# Side-chain replacements in a minibinder against SCO4036

The target is the uncharacterized protein SCO4036 from Streptomyces coelicolor.

Target sequence: MIRHLVLFKLNDGVGRDEPRVLAGVEAFRALGGQIEDLRFWECAWNISDRPIAYDFAINSAVDDADALKRYLEHPAHQAGVALWREFATWVIADYEF

Starting binder sequence: MELTEKQIAAIQANASFILDAIDDPSVLKTKKGKKEKKKLMKLLGLTEKEFYEFLEVAQQFFI

Computed backbone of the complex, before any changes:
Amino acid sequence: MIRHLVLFKLNDGVGRDEPRVLAGVEAFRALGGQIEDLRFWECAWNISDRPIAYDFAINSAVDDADALKRYLEHPAHQAGVALWREFATWVIADYEF
Amino acid sequence: MELTEKQIAAIQANASFILDAIDDPSVLKTKKGKKEKKKLMKLLGLTEKEFYEFLEVAQQFFI
Repeated sequence: MIRHLVLFKLNDGVGRDEPRVLAGVEAFRALGGQIEDLRFWECAWNISDRPIAYDFAINSAVDDADALKRYLEHPAHQAGVALWREFATWVIADYEF
Repeated sequence: MELTEKQIAAIQANASFILDAIDDPSVLKTKKGKKEKKKLMKLLGLTEKEFYEFLEVAQQFFI
């Protein structure tokens, strides 16, 4: 299986309670029920009070590289990305398990 | 680098091809890949150099 991790950092001055941020979080929370290839889907706000902590995380799992590709190109996923790119940056990690 | 609205729409409409080209650039050397690359370059008004820069930035849509 493949673990797909994403860590998001909100742009300077962006608050978690802004309407655009709430919409972006809602879009990603919904993905677990919209994308059939997702064997595991979890996303949540960071709770750590450390300057090195990112703000929001996705923890996901798919069966293989073909499933990862279908997730990455899925219209619902891309709609969520289009929202998040307006107010955040991110890093990813993919690994087999 | 910022993407124009037209570029974003092209990524969404051609996501499978763009992701394939990002993962394996040899796709762009195939008959089908050359045709799709030229189509996108014409649609977006991109030079060859700008097309590869576009692919590099487009990776950010596959998170």

All structures and binding outcomes here are a computer model's predictions, not measurements.

## Variant 1: Q12F/S26E

With Q12F/S26E, the predicted interaction is undisturbed. Binder Q12, in helix 1, only grazes target Q78 and A82, whereas the phenylalanine ring rests against Q78. Position 26, in helix 2, has no lasting target contact as either serine or glutamate. Elsewhere, binder S16 loses a hydrogen bond to target E73 and binder L19 leaves target K69, which may offset the new packing. The starting sequence remains the working design.

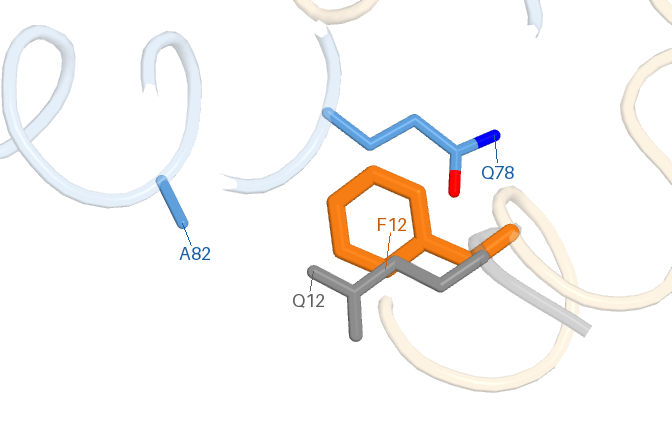
Q12F beside target Q78 and A82, with the old side chain in gray, the new one in orange and target residues in blue. Here and below, any dashes link polar atoms that lie close in one sampled model; the text goes by what most predictions agree on, which may be fewer bonds.

## Variant 2: Q12L/A15G

The Q12L/A15G variant's predicted affinity is lower than that of the working design. Binder A15, in helix 1, normally sits against target E73, but the variant cannot be placed reliably on the target, so its contacts are unknown. Glycine removes the contacting methyl group and tends to loosen helices, a plausible cause, although leucine at position 12 may contribute. Neither replacement is kept.

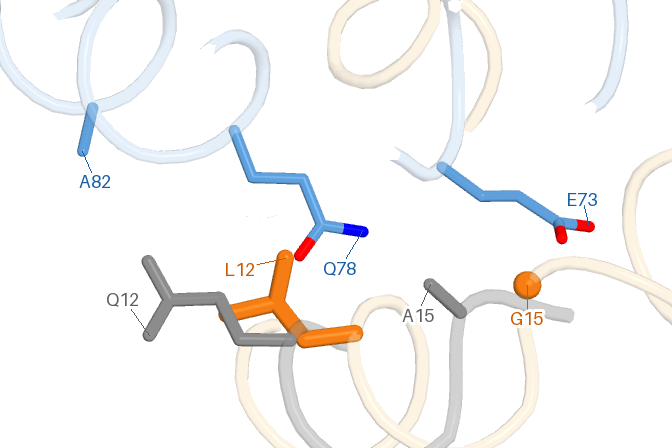
Q12L and A15G with target E73, Q78 and A82.

## Variant 3: F61M

For binding to the target, F61M is predicted to be neutral. Binder F61, in helix 4, lies against target V81, A82 and R85, while the slimmer methionine only brushes target V81, R85 and W90. The binder also shifts: its Q12 settles on target Q78 and V81, and its A15 gains a backbone hydrogen bond to target E73. In exchange, binder S16 loses hydrogen bonds to target K69 and E73, and binder L19 parts from K69. Gains and losses appear to cancel, and the working design stands.

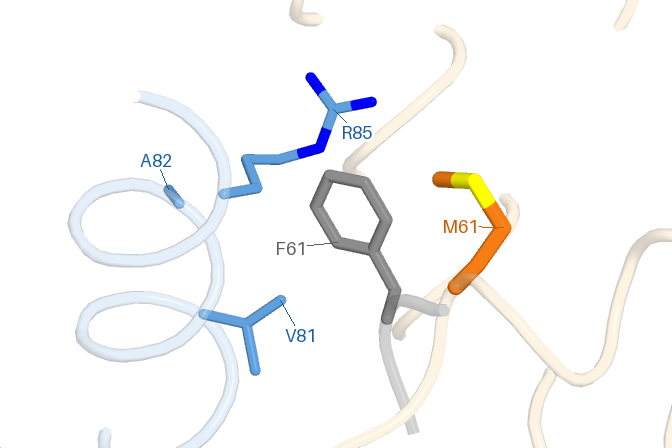
F61M with target V81, A82 and R85.

## Variant 4: S26E/F61Y

S26E/F61Y leaves the modelled interaction about as strong as before. Binder position 26 again stays clear of the target. Tyrosine at 61 keeps the ring's packing with target V81 and R85 and trades A82 for Q78. Binder M1 picks up target T89 and W90, while two hydrogen bonds disappear, from binder S16 to target E73 and from the binder I63 backbone to target Y71. This looks like an even exchange, and the pair is not carried forward.

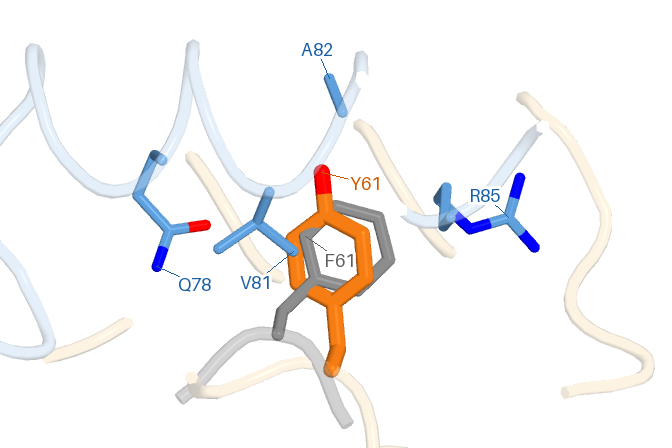
F61Y with target Q78, V81, A82 and R85.

## Variant 5: Q12H/S16Y

Compared with the working design, the Q12H/S16Y variant has a lower computed affinity. Binder S16, in helix 1, hydrogen-bonds to target K69 and E73, and binder Q12 lies one turn away. No trustworthy arrangement of the complex emerges after the change. Two rigid rings on this helix face may be hard to accommodate, but their effects cannot be separated. Both are dropped.

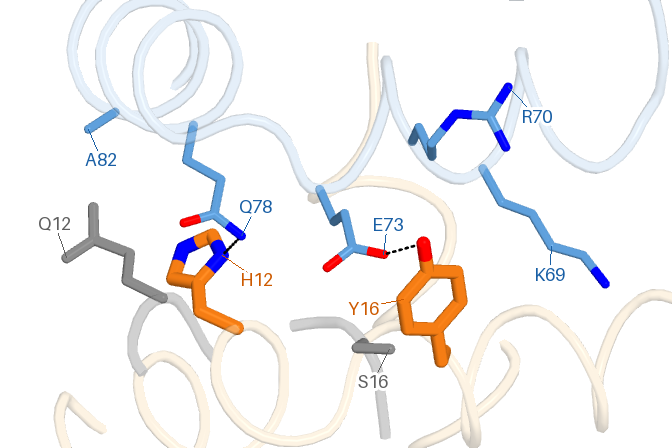
S16Y and Q12H with target K69, R70, E73, Q78 and A82.

## Variant 6: Q12E/D20E

For predicted binding, Q12E/D20E is detrimental. Binder D20, in helix 1, forms a salt bridge with target K69. Glutamate preserves the charge but carries it one carbon farther out, which may spoil the geometry, while Q12E adds a charge near the uncharged target Q78 and A82. The variant's placement is too uncertain to test either idea, and the working design is retained.

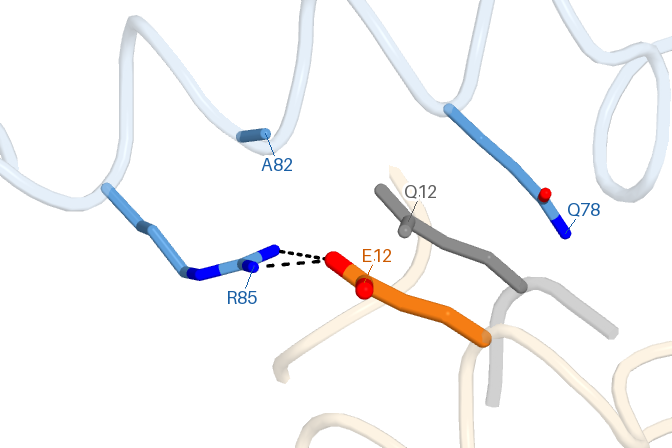
Q12E with target Q78, A82 and R85.

## Variant 7: F61Y

With F61Y alone, the computed interaction is essentially unchanged. Tyrosine holds on to target V81 and R85 but gives up A82. Binder M1 now meets target R85 and W90, binder E5 forms a salt bridge with R85, and binder S16 loses a hydrogen bond to target E73. The added hydroxyl seems tolerated without offering an advantage, so F61 stays.

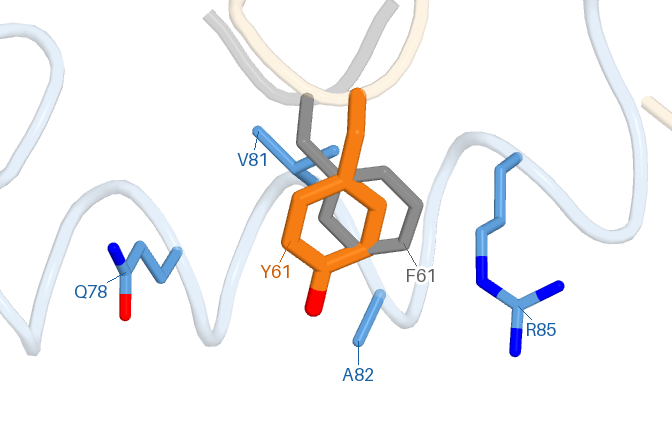
F61Y beside target Q78, V81, A82 and R85.

## Variant 8: K37M/F61Y

The K37M/F61Y variant's expected affinity is about the same as the working design's. Binder position 37, in helix 3, makes no persistent contact before or after. Y61 leans on target Q78 and R85, where phenylalanine covers V81, A82 and R85. The hydrogen bond from binder S16 to target E73 is again lost without evident cost, suggesting that it is dispensable. Neither replacement is adopted.

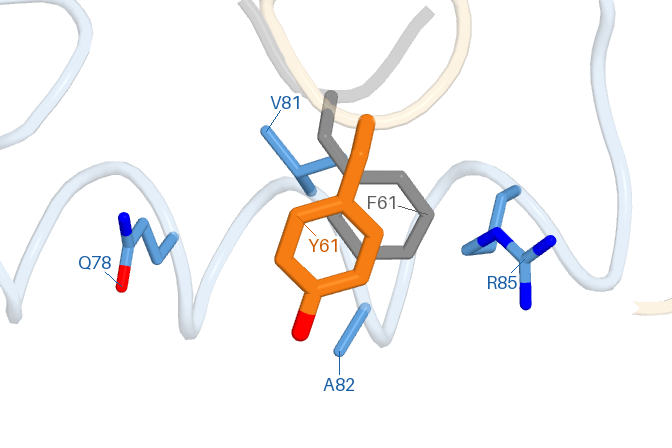
The F61Y replacement among target Q78, V81, A82 and R85.

## Variant 9: S16D/I63L

S16D/I63L is predicted to harm binding. I63, the binder's last residue, nestles against target F8, V81 and W90 and makes backbone hydrogen bonds to target Y71 and H77. Leucine is similarly hydrophobic but branches differently and may fit this pocket less well. Aspartate at binder position 16 could also repel target E73, a hydrogen-bond partner of the serine. With no dependable model of the new complex, either remains possible, and both replacements are discarded.

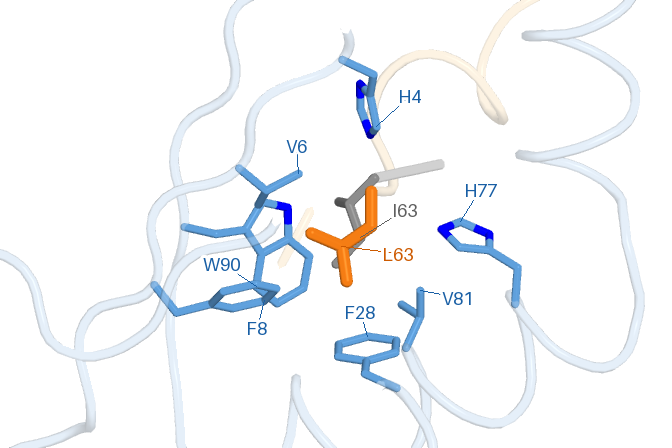
I63L with target H4, V6, F8, F28, H77, V81 and W90.

## Variant 10: Q12A/F61M

Due to Q12A/F61M, the predicted interaction is reinforced. Alanine at binder position 12 keeps only a light touch on target Q78. Binder M61 retains the phenylalanine's packing against target V81, A82 and R85 and adds a backbone hydrogen bond to Q78.

F61M alone is neutral in variant 3, so Q12A makes the difference when methionine is present, although it is untested by itself. A reasonable inference is that the shorter side chain leaves room for M61 to settle against the target helix. This variant becomes the working design.

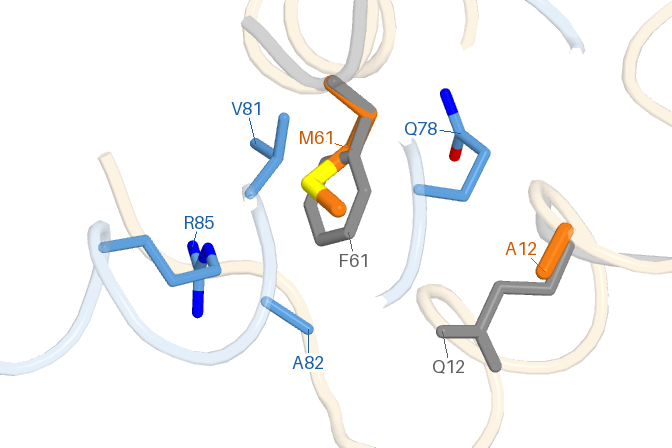
F61M and Q12A with target Q78, V81, A82 and R85.

## Variant 11: E2W/D20K

The E2W/D20K variant's modelled affinity is far lower than that of the new working design, and its position on the target is uncertain. Binder E2, in the N-terminal loop, only skims target R85, whereas binder D20 pairs with target K69. Lysine at 20 would turn that attraction into repulsion, the likelier explanation, though a bulky tryptophan replacing an acid may add to the loss. The pair is set aside.

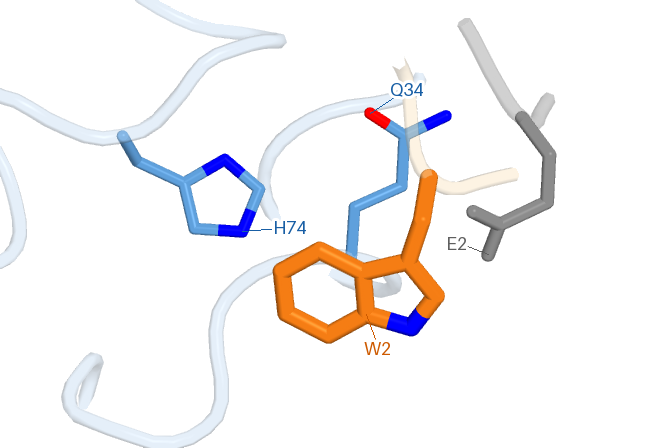
E2W with target Q34 and H74, the old binder laid onto the new pose.

## Variant 12: E5K/T47S

For binding to the target, E5K/T47S is predicted to be strongly detrimental. Neither binder E5, in helix 1, nor binder T47, in a loop, has a stable target contact in the working design, and the variant yields no reliable complex. The contacts therefore do not explain the loss. The salt bridge from E5 to target R85 in variant 7 hints that a lysine could be repelled there. The working design is unchanged.

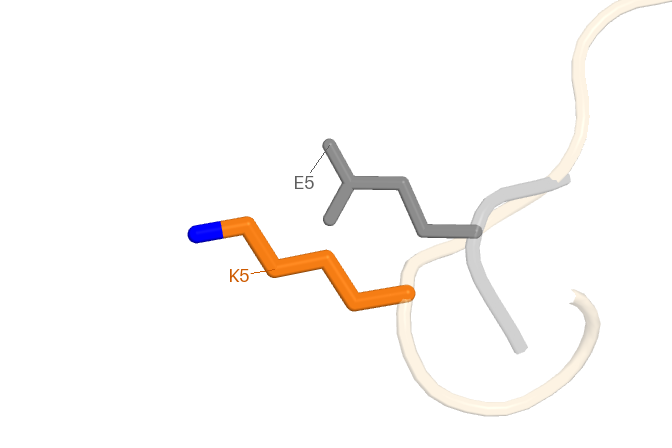
E5K with the old binder laid onto the new pose and no target residue close enough to draw.

## Variant 13: S16K/V57A

Due to S16K/V57A, the computed interaction is slightly reinforced. Binder S16 hydrogen-bonds to target E73, whereas lysine lies against that residue. Its flexibility and positive charge may suit an acidic neighbor, though no salt bridge appears. Binder position 57, in helix 4, has no regular target contact in either form, and binder I63 gains a backbone hydrogen bond to target H4. The small gain cannot be assigned to one replacement, and both enter the working design.

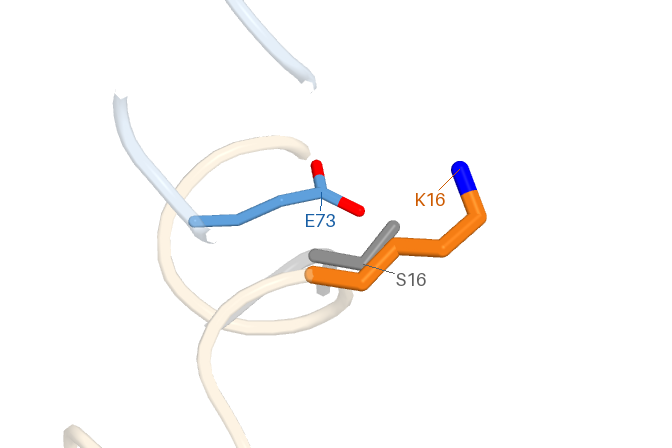
S16K beside target E73.

## Variant 14: I8V

The I8V variant's predicted affinity is higher than the working design's. At binder position 8, in helix 1, both isoleucine and valine press against target R85, and with valine, binder L3 gains a backbone hydrogen bond to the same arginine. Removing one carbon may let the N-terminal loop approach more closely while preserving the packing. I8V is carried forward.

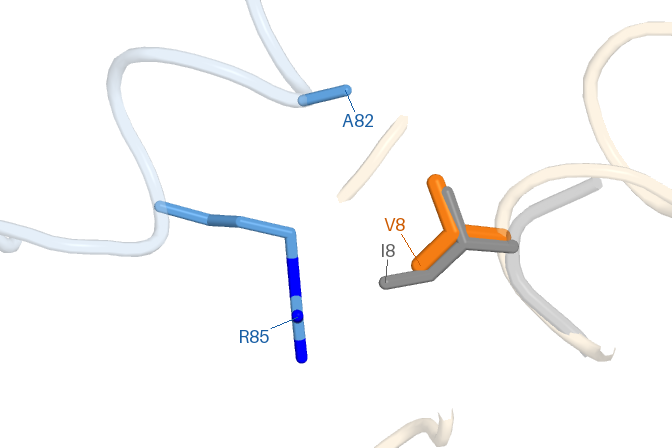
I8V with target A82 and R85.

## Variant 15: I18L/T47S

For modelled binding, I18L/T47S is neutral. Binder positions 18, in helix 1, and 47 make no sustained target contact before or after. The salt bridge from binder D20 to target K69 disappears, so it does not seem essential in this background. Tolerance of T47S here points toward E5K as the cause of the loss in variant 12, without proving it. Neither replacement is kept.

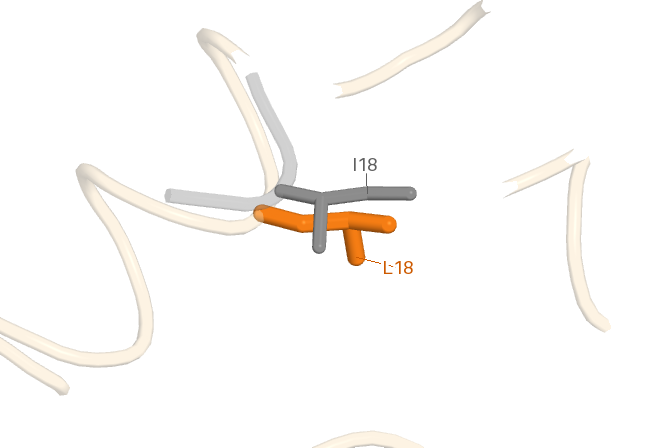
I18L, with no target residue near enough to be shown.

## The final design

The best design is variant 14, which carries I8V/Q12A/S16K/V57A/F61M. Its predicted binding is far better than that of the starting design, and its interface is modelled with moderate confidence.

Final binder sequence: MELTEKQVAAIAANAKFILDAIDDPSVLKTKKGKKEKKKLMKLLGLTEKEFYEFLEAAQQMFI

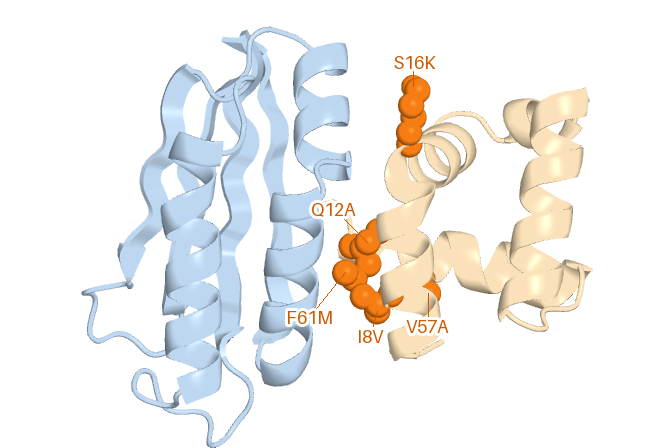
The whole final complex, with the target in pale blue, the binder in pale orange and side chains that differ from the start as orange spheres.

## What the target wants from a binder

At the binder's C-terminus, the predictions favor a hydrophobic anchor. Binder I63 fits among target F8, V81, W90 and I92, with backbone hydrogen bonds to target H4, Y71 and H77, and binder F62 covers target L72. Position 61 faces target V81, A82 and R85 and accepts phenylalanine, tyrosine or methionine, with methionine paired with binder A12 faring best.

Along helix 1, they favor compact side chains first: V8 on target R85, A12 on target Q78 and A15 on target E73, with the nearby binder L3 backbone also bonding to R85. Farther along, binder K16 lies on target E73, binder L19 meets target K69 and L72, and the binder's acidic D20 and D23 form salt bridges with K69.

The predictions argue most strongly against the pairs that put lysine in place of an acid at binder position 5 or 20, even though E5 ends up near the like-charged target E86. Glycine at 15, tyrosine or aspartate at 16, glutamate at 20, leucine at 63, and leucine, histidine or glutamate at 12 also warrant caution, though each is tested only alongside another replacement. The replacements tried at binder positions 18, 26 and 37, which lack steady target contacts, bring no predicted benefit.